# Fitting a minibinder to a DUF1018 protein

A lone tryptophan sits among methionines at a largely helical site on the DUF1018 domain-containing protein from Thermodesulfovibrio. Lysines and arginines add positive charge to this partly greasy surface.

The target sequence is: MQNKGITKRQIKLIHTLKNRLGWDDLQYRMFLMENSPNFASSCLDLGEEVAESIIIKMRAEAVKKGLWQDYAKIKKYEALDGRERMATGAQLRKIEAMWKEICTVKDEKGRAKILRAMLWKKFKVSDLRFLEDYQVKKVIKMLEAMKQRSKNATNTLQAVR

The starting minibinder, 63 residues with three helices, is: NDEDEEIVRRARRRALRLALRQGLSEADFERVISAFGFDDDDGDDGAFLRFYAYQKLYYLLLQ

In silico complex, binder last:
């Protein structure tokens, strides 16, 4: 047969998933047997395509139980990754999360409006998505300072009450 | 600029009124505002940061 057996990457990933799922040896072997056409009780007896199918199934179960991060999920701003000298999707998500934490306005539209006004005033940038990488670093630094100083002020308010 | 400073003054007045209604002195109000540490900020951000401090304190007082 020309198509190859399980790869080292696949072996490692199956054993990682087994451990994350907390499966004992019997549960693991039964799962392999139920999900392989050759009734394999060892991952070493799997073909590469079958092994990948088993990995997909084990990953789905682990994600369902909150034991594994689903890297295939689409994240906000992900489509903006790869722009030269521009903010990455991860940087923009971080800024939104930090702003949500420190901003007092509860609705998302109001929070976004205030943030856009700040960005326009500081950088002449009309929206978060137009930030360049160096501007993102300045924004994150400013938000970190605002968060820390808000804690100091809250503590002072409690002390004077 | 003058428009920014007027926005800051209005935010201060609103927050101070609420603080006084709740029994804080003006001195205590200023102590809390000073704890934000934005007093020395001069640049384009200065008015925004002072506005943020008054706005934040206003909502902390509403709790």
């Amino acid at each position: 047969m020309q198509n190859k057996g399980i790869t080292k990457r696949q072996i490692k990933l199956i054993h990682t998933l087994k451990n994350r799922l907390g499966w004992d040896d019997l549960q693991y072997r039964m799962f392999l047997m139920e999900n392989s056409p050759n009734f394999a009780s060892s991952c070493l007896d799997l073909g590469e395509e079958v092994a990948e199918s088993i990995i997909i199934k084990m990953r789905a179960e682990a994600v369902k139980k909150g034991l594994w991060q689903d890297y295939a999920k689409i994240k906000k701003y992900e489509a903006l990754d790869g722009r030269e000298r521009m903010a990455t999707g991860a940087q923009l998500r971080k800024i939104e999360a930090m702003w949500k934490e420190i901003c007092t306005v509860k609705d998302e539209k109001g929070r976004a409006k205030i943030l856009r006004a700040m960005l326009w005033k500081k950088f002449k940038v009309s929206d978060l998505r137009f930030l360049e990488d160096y501007q993102v670093k300045k924004v994150i630094k400013m938000l970190e300072a605002m968060k820390q100083r808000s804690k100091n002020a809250t503590n002072t308010l409690q002390a004077v009450r | 600029n003058d428009e920014d400073e007027e926005i800051v003054r209005r935010a201060r007045r609103r927050a101070l009124r609420l603080a006084l209604r709740q029994g804080l002195s003006e001195a205590d109000f200023e102590r809390v505002i000073s704890a934000f540490g934005f007093d020395d900020d001069d640049g384009d951000d200065g008015a925004f940061l002072r506005f943020y401090a008054y706005q934040k304190l206003y909502y902390l007082l509403l709790q």

All structures here are predictions, and each effect on binding is computed from them, not measured. Each mutant is built on and compared with the working design, meaning the best design so far.

## Helix 2, helix 3 and the neighbouring loops

The first mutant is L24R+R31K+D45P, and its predicted binding is far weaker. In the starting binder, loop residue Leu24 and helix 2 residue Arg31 only graze the target around Val160, while Asp45 on helix 3 forms a salt bridge with target Lys122. Proline removes that charge pair and restricts the backbone. The mutant cannot be placed reliably on the target, however, so the cause stays open.

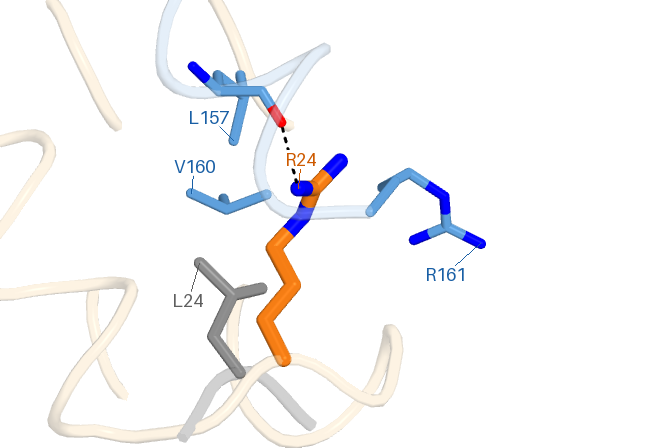
Binder replacement L24R beside target Leu157, Val160 and Arg161, with the old side chain in gray, the new one in orange and the target's residues in blue. Each close-up shows one of several predicted models, with close polar atoms joined by dashes; a bond that most other predictions lack is treated as absent in the text.

With K56L+L61Y, computed binding goes down sharply. Both positions lie on binder helix 3, where Lys56 rests against target Thr104 and Leu61 against target Leu157. Tyrosine may be too bulky for that leucine pairing, but no dependable model of the new complex emerges to show it.

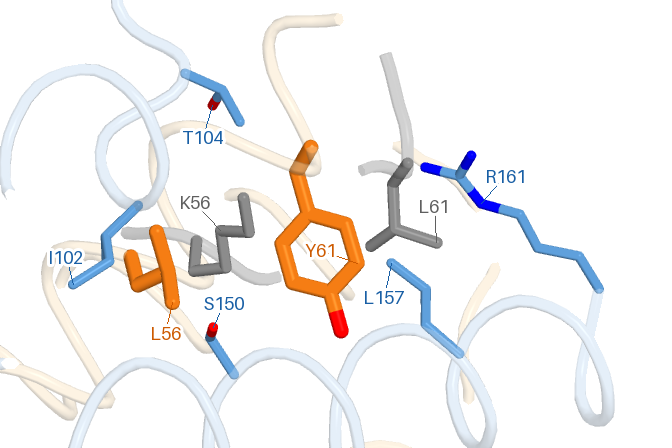
L61Y and K56L near target Ile102, Thr104, Ser150, Leu157 and Arg161.

D28V+V32L+Y59Q also makes predicted binding much weaker. Before the change, binder Val32 nestles among target Ala153, Thr156 and Leu157, binder Asp28 meets target Val160, and binder Tyr59 leans on target Thr104. A longer side chain at 32 could push the helices apart, though the mutant's position is too uncertain to tell.

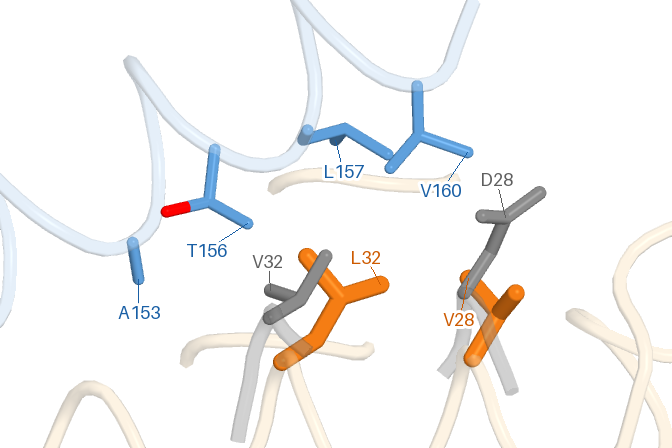
V32L and D28V with target Ala153, Thr156, Leu157 and Val160.

Computed binding goes down for R31K+F38R+Y59L, so the starting sequence remains the working design. Binder Phe38, in the loop after helix 2, lies against target Met146 and Arg149. An arginine there would bring like charges together, a possible penalty that cannot be separated from the other replacements. The new contacts are unresolved.

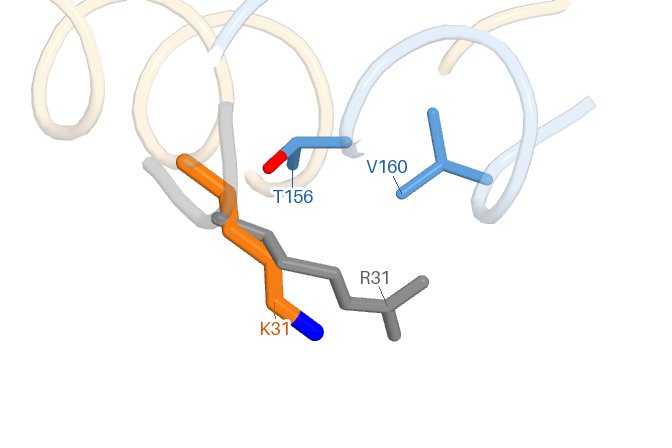
R31K next to target Thr156 and Val160.

## Helix 3 opposite target Ile102 and Thr104

R31M+D45G+Y52F leaves predicted binding about the same and is not kept. Binder Met31 settles against target Thr156, while glycine at 45 gives up the salt bridge to target Lys122. On binder helix 3, Phe52 loses tyrosine's hydrogen bond to the backbone of target Ile102 but packs against that residue and target Met146. Either the lost polar contacts matter little here, or the added packing offsets them.

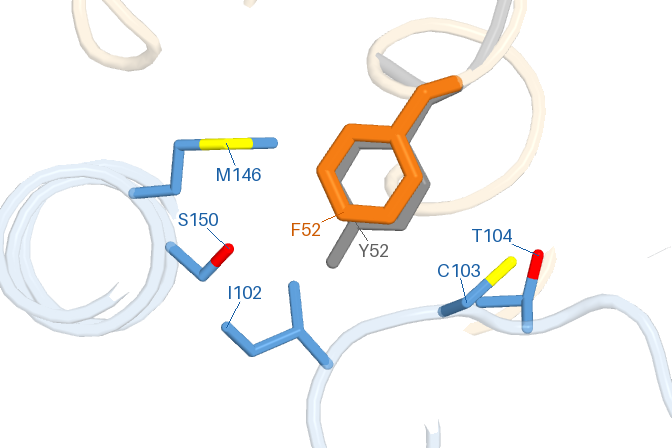
Y52F, with the old binder laid onto the new pose, near target Ile102, Thr104, Met146 and Ser150.

For D39T+Y52W+Y59E, predicted binding is stronger, and this mutant becomes the working design. Binder Trp52 keeps the backbone hydrogen bond to target Ile102 and spreads across target Ile102, Met146 and Ser150. Its indole offers both a hydrogen bond donor and a broad nonpolar face. Binder Glu59 trades packing on target Thr104 for a salt bridge with target Lys106, while Thr39 in the binder loop merely brushes target Arg149. Positions 52 and 59 are plausible sources of the gain, but neither is tested alone.

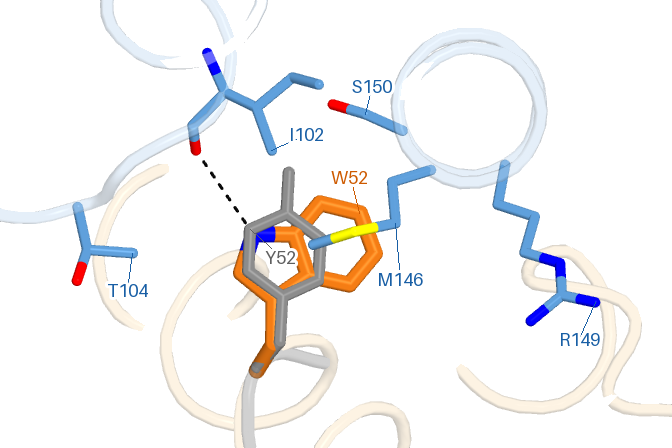
Y52W among target Ile102, Thr104, Met146, Arg149 and Ser150.

L24M+E59Q+L60N sends computed binding down. Neutral Gln59 on the binder touches target Thr104 but loses the salt bridge to target Lys106. Binder Leu60 and Leu24 sit against target Thr154 and Val160 respectively, whereas their replacements make only glancing contact. Some packing appears elsewhere, apparently too little to cover these losses.

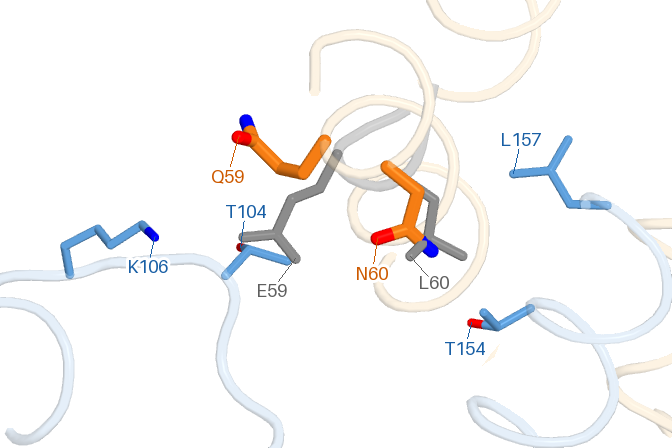
L60N and E59Q with target Thr104, Lys106, Thr154 and Leu157.

## Around target Arg149 and Ser150

Predicted binding is far weaker with L24I+F36W+D42K. In the working design, Phe36 on helix 2 lies against target Arg149 and Ala153 and makes a backbone hydrogen bond with that arginine. Binder loop residue Asp42 forms a salt bridge to the same arginine. Lysine could turn this attraction into repulsion, and tryptophan could crowd the site, but there is no trustworthy bound structure to check either idea.

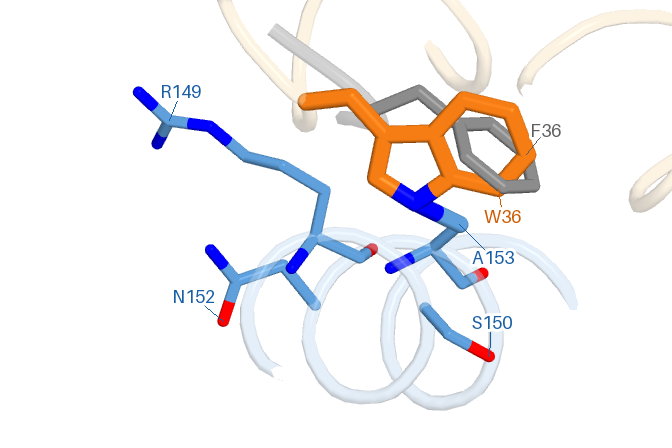
F36W beside target Arg149, Ser150, Asn152 and Ala153.

Next comes F38Y+K56E, for which computed binding goes down. Both binder positions gain contacts: Tyr38 rests on target Arg149, and Glu56 hydrogen bonds to target Ser150. Yet binder Glu59 loses its salt bridge to target Lys106, and binder Trp52 gains contact with target Trp99 while leaving Ser150. New local contacts may be a poor bargain when they disturb existing ones.

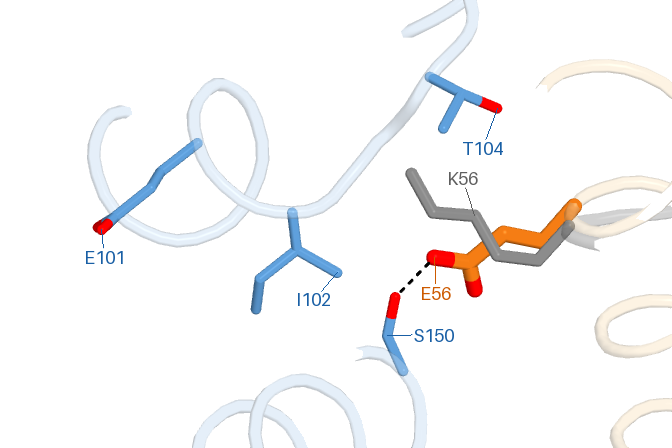
K56E near target Glu101, Ile102, Thr104 and Ser150.

With F38I+Q55N, computed binding goes up, and both replacements are carried forward. Binder Ile38 only skims target Arg149, as phenylalanine does in the preceding design. On binder helix 3, the shorter Asn55 packs against target Thr104, which glutamine hardly touches, and binder Trp52 adds contact with target Arg149. Helix 3 may be seated better, although contacts with target Asn152 and Met142 are lost.

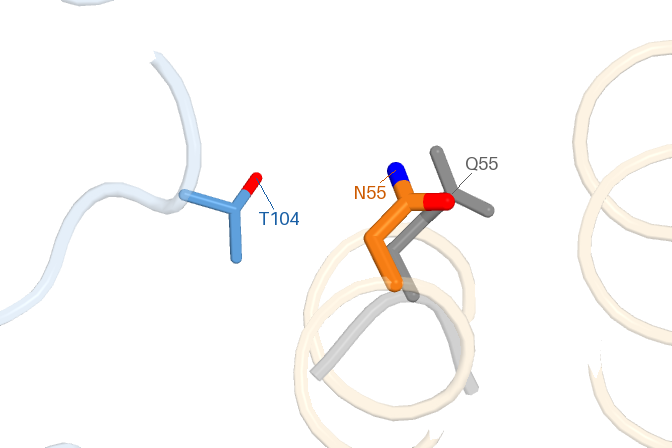
Q55N alongside target Thr104.

## The rim of the interface

F51T, made alone, gives stronger predicted binding and joins the working design. Neither phenylalanine nor threonine at this helix 3 position has any lasting contact with the target, so the contacts do not explain the gain. An indirect effect on the binder's own packing is one possibility.

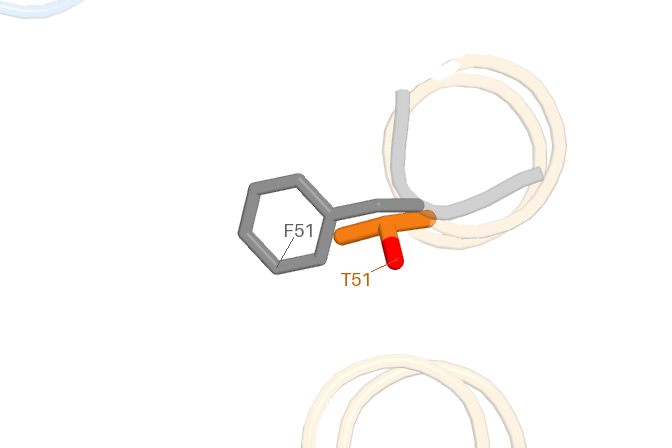
F51T on the binder, with no target residue close enough to be drawn.

D4E+L20R+D40E takes computed binding up again, and all three are kept. On binder helix 1, Glu4 preserves aspartate's salt bridge to target Lys121 with a longer side chain. Binder positions 20 and 40 have no persistent target partner before or after. Binder Phe48 gains packing against target Met142, which may help, but no single replacement can be credited.

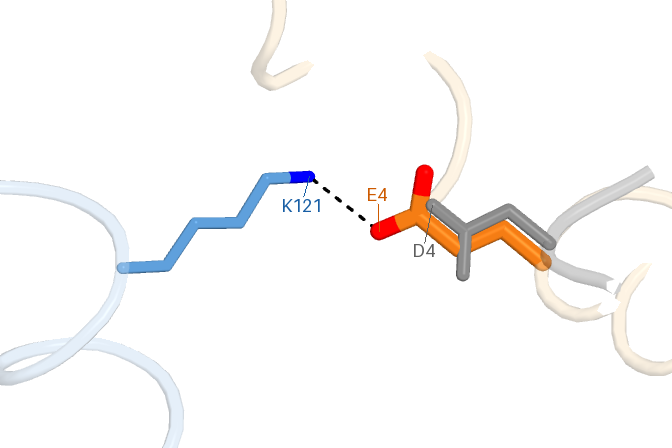
D4E opposite target Lys121.

## The methionine patch and its surroundings

For D28M+L49S+W52R, predicted binding is much weaker, and the binder has no well-defined placement. In the working design, Leu49 and Trp52 both cover target Met146, and Asp28 touches target Val160. A small polar serine and a charged arginine are probably poor partners for the greasy methionine, though the change at 28 could also contribute.

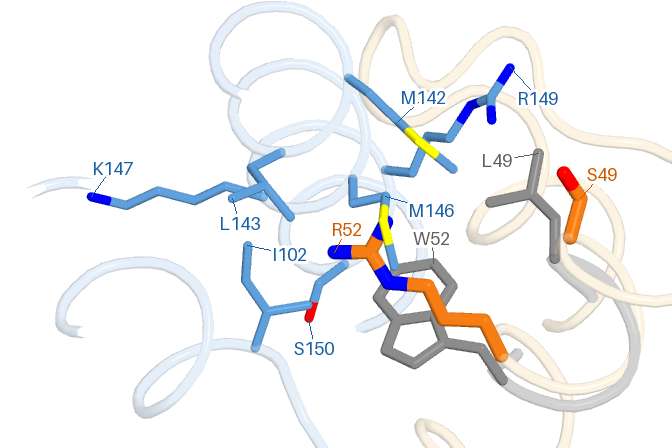
W52R and L49S, with the mutant laid onto the earlier design's pose, near target Ile102, Met142, Met146, Arg149 and Ser150.

Computed binding drops steeply with A35V+F48L. Phe48 on binder helix 3 reaches target Trp99, Met142 and Met146, whereas Leu48 meets target Ala117, Met118 and Lys121 instead. Val35 on binder helix 2 keeps contact with target Thr156 and adds Asn152. Meanwhile, binder Asp42 loses its salt bridge to target Arg149, and binder Trp52 leaves target Arg149 and Ser150. The missing ring, the added bulk at 35, or both seem to shift the fit.

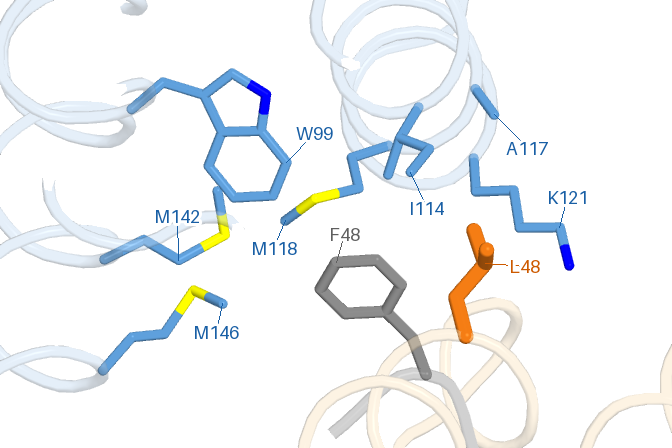
F48L among target Trp99, Ala117, Met118, Lys121, Met142 and Met146.

V32G+I38K leaves predicted binding far weaker, with no convincing bound arrangement. Glycine removes the binder side chain that fits among target Ala153, Thr156 and Leu157, and it tends to destabilize helices. Binder Ile38 has no regular target contact at this stage, but lysine would add positive charge to a loop near target Arg149. Either could account for the loss.

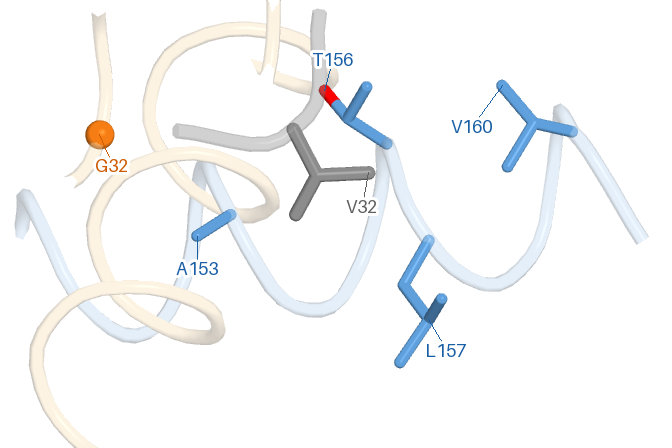
V32G, with the mutant laid onto the earlier design's pose, beside target Ala153, Thr156, Leu157 and Val160.

D45N+N55Y brings computed binding down. Binder Asn45 cannot keep aspartate's salt bridge to target Lys122, binder Tyr55 still rests on target Thr104, and binder Phe48 slips off target Met142. The earlier mutant containing D45G loses the same bridge at no net cost, so the bulkier residue at 55 or the altered packing may matter as much as the charge.

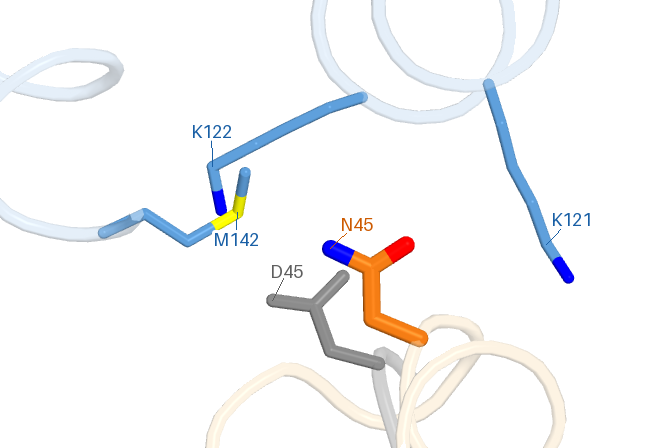
D45N near target Lys121, Lys122 and Met142.

## The whole interface

The best design overall carries D4E+L20R+F38I+D39T+D40E+F51T+Y52W+Q55N+Y59E. Its predicted binding is far stronger than that of the starting binder, and its interface is modelled with confidence.

Its sequence is: NDEEEEIVRRARRRALRLARRQGLSEADFERVISAFGITEDDGDDGAFLRTWAYNKLYELLLQ

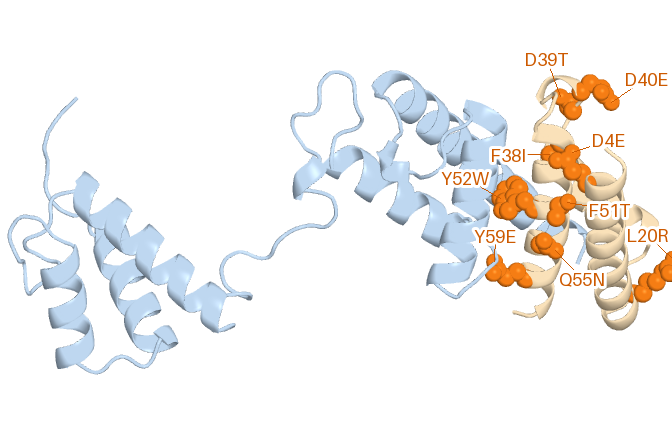
The final complex, with the target in pale blue, the binder in pale orange and the side chains that differ from the start as orange spheres.

The predictions favor a nonpolar core on binder helix 3, with Phe48, Leu49 and Trp52 gathered around target Met146. The phenylalanine also reaches target Trp99, and the tryptophan hydrogen bonds to the backbone of target Ile102. Further along the target helix, from Arg149 to Leu157, the favored binder presents compact Val32 and Ala35, aromatic Phe36, and leucines at 60 and 61.

Around that core, the models favor acidic binder residues facing the target's positive charges: Glu4 with Lys121, Asp42 with Arg149, Asp45 with Lys122 and Glu59 with Lys106, although the pair at 45 can be lost without net cost in one setting. They also favor a short Asn55 beside target Thr104, and threonine over phenylalanine at binder position 51.

The changes to avoid appear to be positive charges at binder positions 38 and 42, resizing Val32, shrinking Phe48, and putting strongly polar side chains at 49, 52 or 60. Each of these cautions comes from mutants with several replacements, so each remains an inference about predicted binding.